Scientist: The target is a YdhG-like domain-containing protein from unclassified Acidobacteriota: MTKPPAELLEFLHRYDPAIQSLALGLRKVVHEEMAPCHEYIFEMRSKVVLVYGATERVIRDGICIIGVFAKHVNLAFQHGTDLEDRSGVLKGTGKAMRHLSLKKLSELDRPEIRAYLRQARKRAGLRRLRRPTADAVVTRVKVKSPARRTRGGPPTFYRLS

The starting minibinder is: SRQEREFERILDVYDRGEEHEPDPEEDERSLRAAQRLYRELDAQGGANVGLALLVAALIVLFKMRRDERKEREKEKKEKKKTGKGKKK

Predicted starting complex, target first:
């Protein structure tokens, strides 16, 4: 896994250090389970949301979402009702979306998190790379103020071949 | 544009709910407004993909806030009903 984009670190700076570490740690877990995929990092007046999708159309082909809040980080699944949830860990009242909330970095070791991510990846039809590389996630950064900056880079997959 | 101003207005409602206790009815009206705005942008065939993505992210934020509120209400109801939340 490569270093997080500088923009993401900038967006997270306003949060407590524990939340910064948790968000980045959860991002690492998602990258490990979901690569190859597309990632959009949104910043809207200090709100930070990361959306993951099977294609660059991350809304239509959305798989999961990281939402960063002042005292917790949510991992949400747009089709969370399709996930096996034997322990009843997933929360939500909507027709499809479910989520779980994390408050501490140590919660990332819960096996349910990776199990949910693997199920969501399989539901989306994504194949996991046998040897995932740092370049397997195509990241785009979208800020509410479009004149500021976007992280627009070509996918780095061609470097691997 | 009108769509960008509508997005900003809806985001203003979300932000006020972060600073103060959200009004659930205002949140629901804003969620519906965001969903309508997303449908408008989607019907434009990708002319403003950037704004559509931001609106979708905002929709997700409102839904999570609603779910967290409902979970808190459920926990209070179960604690009151059972009287066992602090024993065993």
């Amino acid at each position: 896994m490569t270093k997080p984009p500088a923009e993401l670190l900038e967006f997270l700076h306003r949060y407590d250090p524990a939340i910064q570490s948790l968000a980045l740690g959860l991002r690492k877990v998602v990258h490990e389970e979901m690569a190859p995929c597309h990632e959009y990092i949104f910043e809207m007046r200090s709100k930070v949301v990361l959306v993951y999708g099977a294609t660059e159309r991350v809304i239509r082909d959305g798989i999961c979402i990281i939402g960063v809040f002042a005292k917790h980080v949510n991992l949400a699944f747009q089709h969370g009702t399709d996930l096996e949830d034997r322990s009843g860990v997933l929360k939500g009242t909507g027709k499809a979306m479910r989520h779980l909330s994390l408050k501490k970095l140590s919660e990332l070791d819960r096996p349910e998190i990776r199990a949910y991510l693997r199920q969501a990846r399989k539901r989306a039809g994504l194949r996991r790379l046998r040897r995932p590389t740092a370049d397997a996630v195509v990241t785009r950064v979208k800020v509410k103020s479009p004149a500021r900056r976007t992280r627009g880079g070509p996918p780095t997959f061609y470097r691997l071949s | 544009s009108r769509q960008e101003r509508e997005f900003e207005r809806i985001l203003d409602v979300y932000d006020r709910g972060e600073e103060h206790e959200p009004d659930p009815e205002e949140d629901e009206r804003s969620l519906r407004a965001a969903q309508r705005l997303y449908r408008e942008l989607d019907a434009q065939g990708g002319a403003n993909v950037g704004l559509a993505l931001l609106v979708a992210a905002l929709i997700v934020l409102f839904k999570m806030r609603r779910d967290e509120r409902k979970e808190r209400e459920k926990e209070k109801k179960e604690k009151k009903k059972t009287g066992k939340g602090k024993k065993k």

Colleague: All structures and outcomes here are computed predictions, plausible but not verified by measurement.

Scientist: What does the first trial, D15→W + A57→I + K63→M, do to the binder?

Colleague: The modelled interaction gets much weaker. Originally, D15 in helix 1 forms salt bridges with target R45 and K47. In helix 3, A57 rests against target F42 and M44, and K63 against target M97. The variant cannot be placed reliably, so lost charge pairing and crowding are both possible causes.

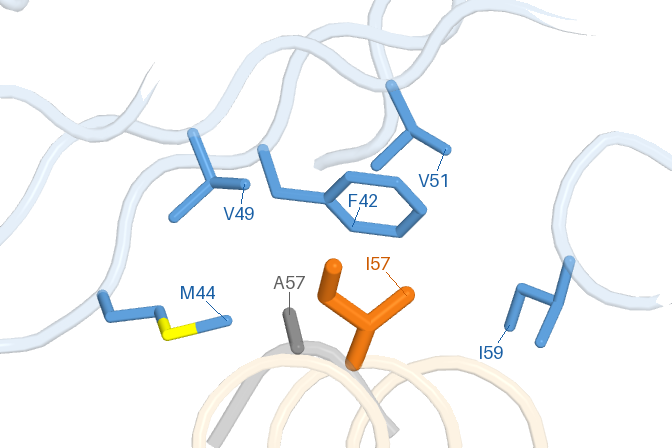
A57→I is shown with the old side chain gray, the new one orange, and target residues including F42 and M44 blue. Dashes in these pictures mark polar contacts in a single prediction; only those that persist from model to model count as bonds in the text.

Scientist: What about A52→D, in helix 3?

Colleague: It is predicted to bind far worse. Neither side chain makes a consistent target contact, yet the binder docks differently. Direct contacts don't explain this result.

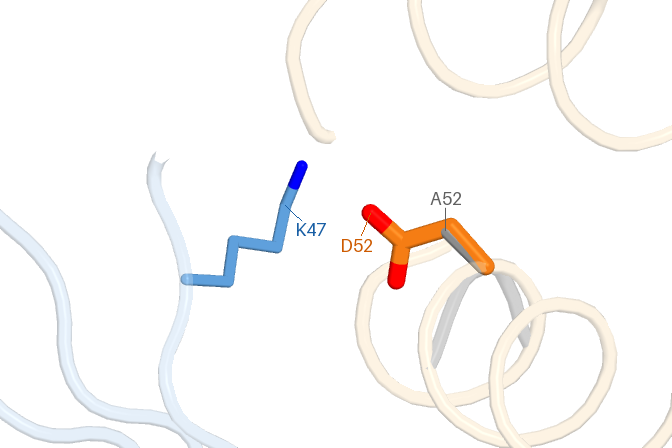
A52→D appears with target K47, the old binder overlaid on the new pose.

Scientist: And E18→L, in helix 1?

Colleague: The calculation strongly disfavors it. The glutamate only grazes target K47, but with leucine no dependable binding arrangement emerges. Negative charge near that lysine may matter, though so faint a contact is a thin explanation.

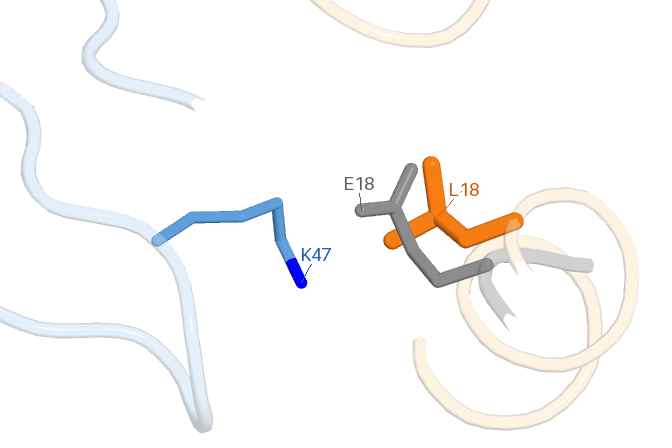
E18→L is shown with target K47.

Scientist: How does L53→Q fare, in helix 3?

Colleague: It is far inferior by the score. Leucine nestles against target Y40, F42 and I59, whereas the glutamine variant has no convincing placement. A polar amide probably suits this hydrophobic patch poorly.

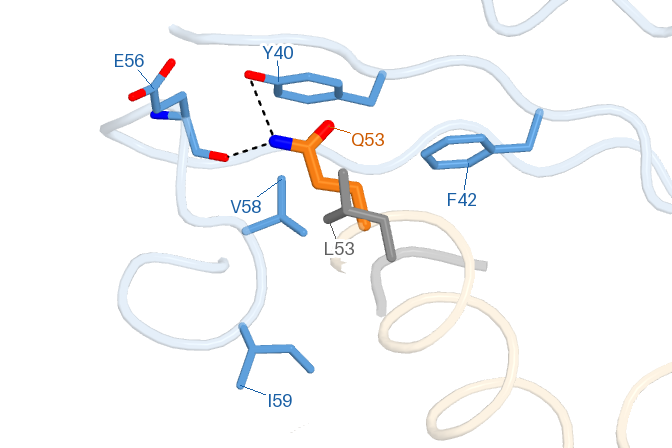
L53→Q is drawn with target Y40, F42, E56, V58 and I59.

Scientist: What happens with E8→R + L54→Y + E68→T?

Colleague: Together they are predicted to be highly deleterious. Binder E8 pairs with target R45 and K144, which arginine could repel. Binder L54 lies against target F42 and M44, among others, and binder E68 hydrogen-bonds to target H72 and N74, which threonine might not reach. The new complex is uncertain, and no single replacement can be blamed.

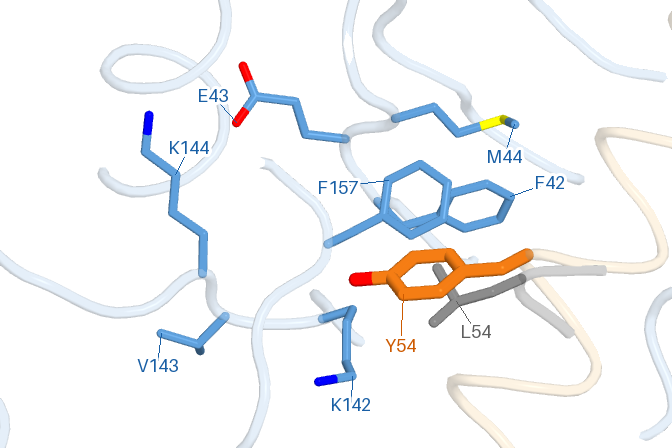
L54→Y appears among target residues including F42, M44, K142 and K144.

Scientist: And L11→Q, in helix 1?

Colleague: Predicted binding is much worse. Leucine leans on target R45, while glutamine finds no lasting partner. The binder shifts, separating its F7 from target M44 and breaking the salt bridges from its E8 to target R45 and its D15 to target K47. The leucine may help seat this helix.

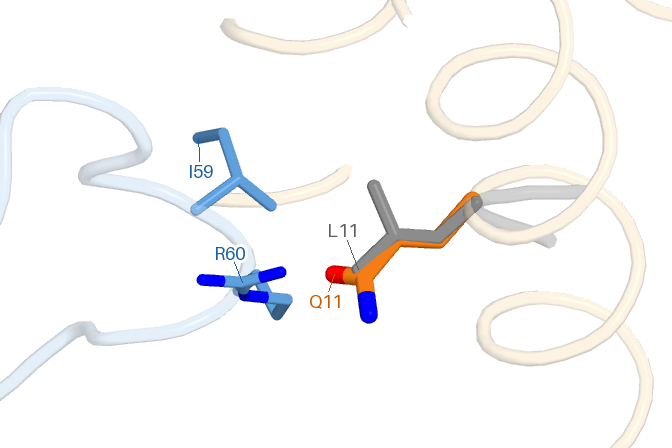
L11→Q is shown with target I59 and R60, the old binder overlaid on the new pose.

Scientist: What does L58→M do, in helix 3?

Colleague: It is predicted to be neutral, so the starting sequence remains the working design. Methionine settles against target M44, which leucine only brushes. Elsewhere, contacts with target V49 and K91 disappear, perhaps offsetting that gain.

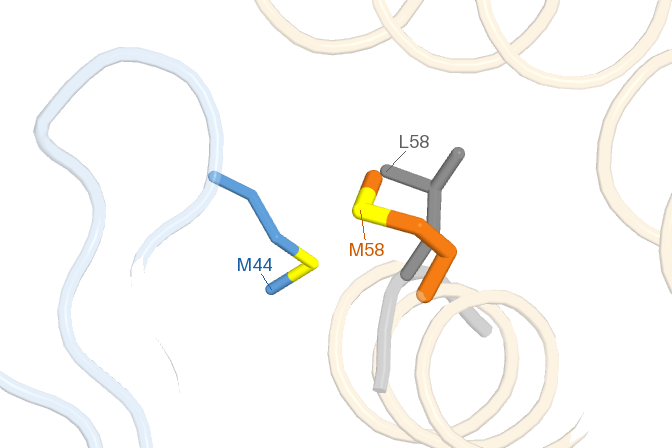
L58→M is drawn with target M44.

Scientist: How about L53→V?

Colleague: The modelled interaction gets much stronger, and this becomes the working design. Valine keeps target Y40 and F42 and exchanges I59 for V51, V58 and F157. Binder D42 also gains a salt bridge to target R57, and binder V49 meets target Y40. A shorter side chain that stays hydrophobic, unlike glutamine, seems to fit the target's strands more snugly.

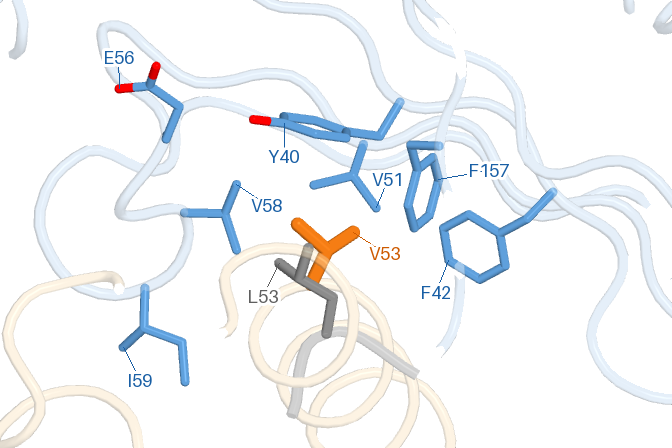
L53→V appears among target residues including Y40, F42, V51, V58 and F157.

Scientist: From there, what does R5→I + D15→N + E68→R give?

Colleague: A design that is far inferior by the score. Beforehand, binder R5 has no regular target partner, D15 forms a salt bridge with target R45, and E68 hydrogen-bonds to target H99. Afterwards there is no trustworthy pose. Removing two acids near a surface with several basic residues may hurt, but the effects cannot be separated.

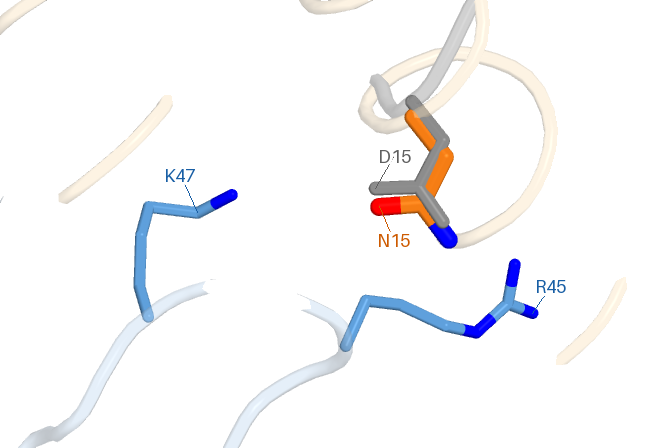
D15→N is shown with target R45 and K47, the variant overlaid on the earlier pose.

Scientist: And A57→W on its own?

Colleague: It is heavily disfavored by the calculation. Alanine sits against target F42, and with tryptophan the binder cannot be docked with any certainty. There is probably little room here, which would also fit the earlier trial containing isoleucine.

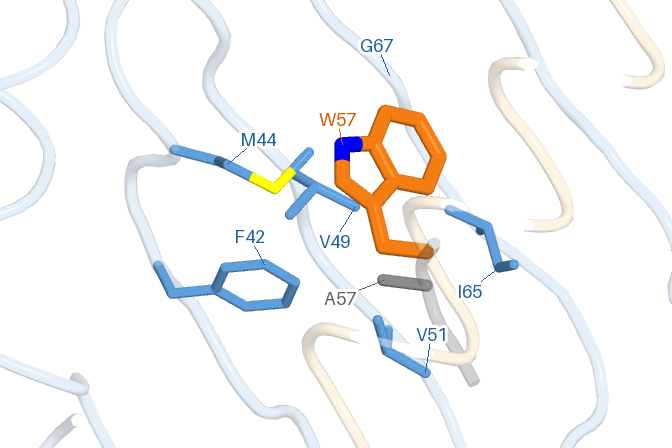
A57→W is drawn among target residues including F42, M44, V49 and V51.

Scientist: What about V49→A, in the binder's helix 3?

Colleague: Predicted binding is essentially unchanged, and valine stays. Alanine gives up the contact with target Y40, and binder E18 loses its salt bridge to target K47. Neither appears essential in this design.

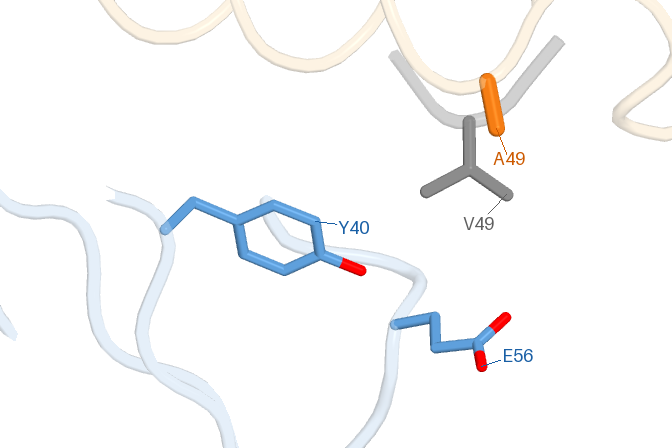
V49→A appears with target Y40 and E56.

Scientist: How does D15→Y + V60→F + K63→E turn out?

Colleague: It is predicted to bind better, and all three replacements enter the working design. At binder position 60 in helix 3, valine touches target I65, while phenylalanine also reaches G67, F69, A76 and M97. Binder Y15 still lies against target R45, without the salt bridge, and E63 retains the contact with target M97. Hydrogen bonds appear from binder E18 to target S46 and binder R66 to target T93. The ring's broader coverage plausibly helps, although this trial doesn't isolate it.

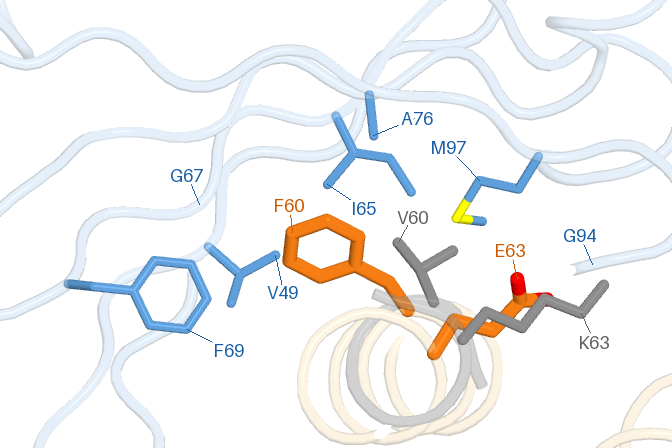
V60→F + K63→E is shown with target residues including I65, F69, A76 and M97.

Scientist: And L11→F + L61→Y + E63→K?

Colleague: The modelled interaction gets far weaker. Binder F11 engages target M44 and R45, where leucine only skimmed M44. In helix 3, Y61 adds target V49 to leucine's M44, K47 and F69, and K63 stays on target M97. However, binder E18, E19 and V53 lose their links to target S46, R45 and V58, respectively. Added bulk may disturb the wider fit, but the responsible replacement is unclear.

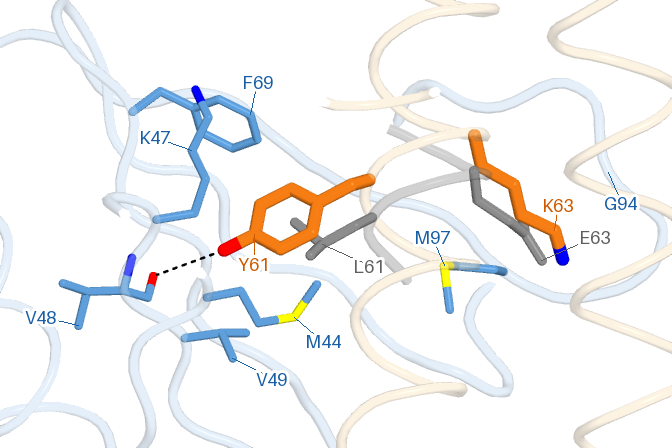
L61→Y + E63→K appears with target residues including M44, K47, V49, F69 and M97.

Scientist: What does Y38→E do, in helix 2?

Colleague: It is superior by the score and is carried forward. Tyrosine rests on target I59 and hydrogen-bonds to its backbone, while glutamate keeps only the packing. Binder Y15 gains a hydrogen bond to the backbone of target R45, and binder E18 loses its bond to target S46. Negative charge near target R57 might help, but the contacts offer no clear explanation.

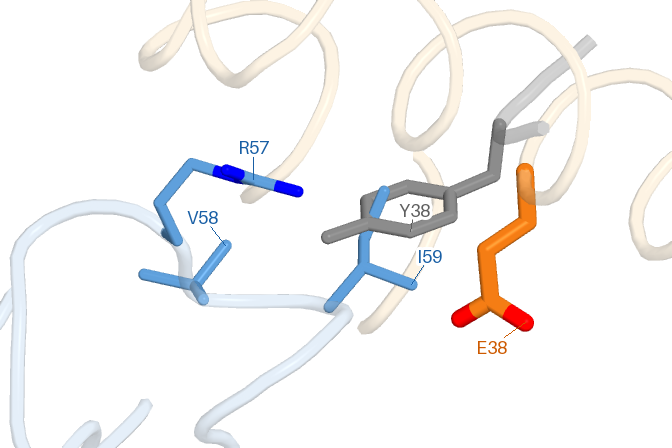
Y38→E is drawn with target R57, V58 and I59.

Scientist: How about A52→K?

Colleague: It is predicted to be deleterious, so alanine stays. Both side chains touch target I59. Binder E8 and D12 gain salt bridges to target R45, but binder E19 loses its own, and backbone hydrogen bonds involving target R45 and R57 vanish. Given the earlier aspartate result, this position may prefer something small and uncharged.

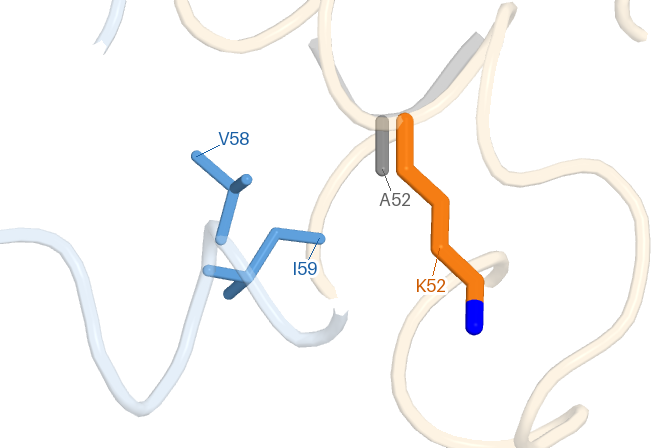
A52→K is shown with target V58 and I59.

Scientist: And V53→F?

Colleague: That design is predicted to bind much worse. The binder shifts, and phenylalanine lands on target K47, V49, I65, G67, F69 and N74, away from valine's site by Y40 and F42. Binder F7 and L54 both lose target M44. The ring is probably too large for the original site.

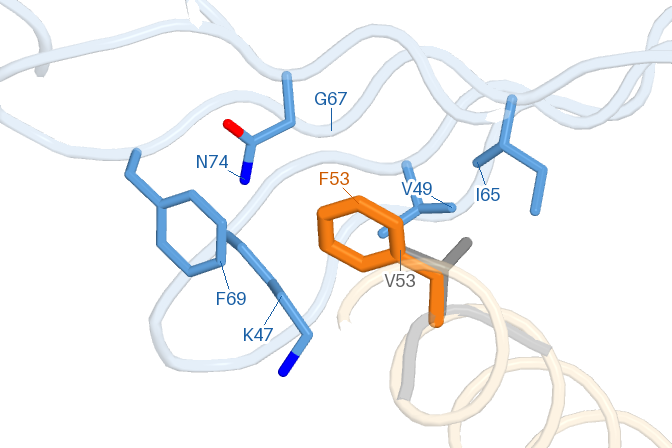
V53→F appears with target residues including V49, I65 and F69, the old binder overlaid on the new pose.

Scientist: Which design is best overall?

Colleague: The one carrying D15→Y + Y38→E + L53→V + V60→F + K63→E. Its interface is modelled with confidence, and it is predicted to bind far better than the start: SRQEREFERILDVYYRGEEHEPDPEEDERSLRAAQRLERELDAQGGANVGLAVLVAALIFLFEMRRDERKEREKEKKEKKKTGKGKKK

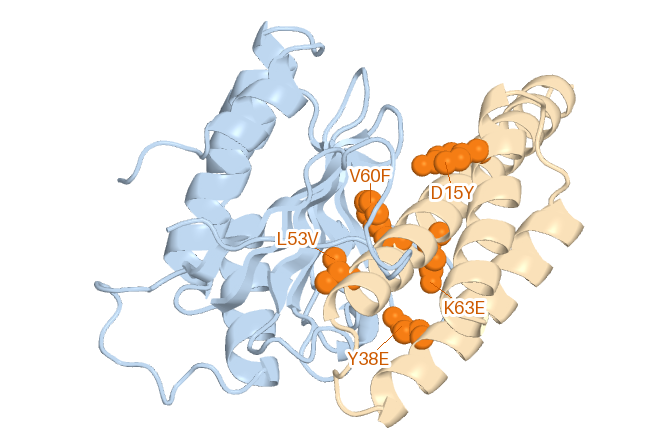
The whole final complex shows the target pale blue, the binder pale orange, and side chains changed from the start as orange spheres.

Scientist: What does this target want from a binder?

Colleague: The predictions favor a hydrophobic face on helix 3, sized to fit the target's strands. The clearest preference is at binder position 53, where compact valine beside target Y40 and F42 outperforms leucine, glutamine and phenylalanine. Alanine is favored at binder positions 52 and 57. Binder L54 and L61 cover target M44, while F60, favored as part of a combination, spreads across target I65, F69 and M97.

Around that core, the favored design meets the target's basic residues with acids: binder E18 with K47, E19 with R45, and D42 with R57. Binder Y15 lies along target R45, binder R66 and D67 hydrogen-bond to target T93, and glutamate is preferred to tyrosine at binder position 38.

On the binder, the calculations argue against large rings at 53 or 57, charge at 52, glutamine at 11 or 53, and leucine at 18. Extra local contacts are not expected to be enough when they come at the cost of the fit elsewhere.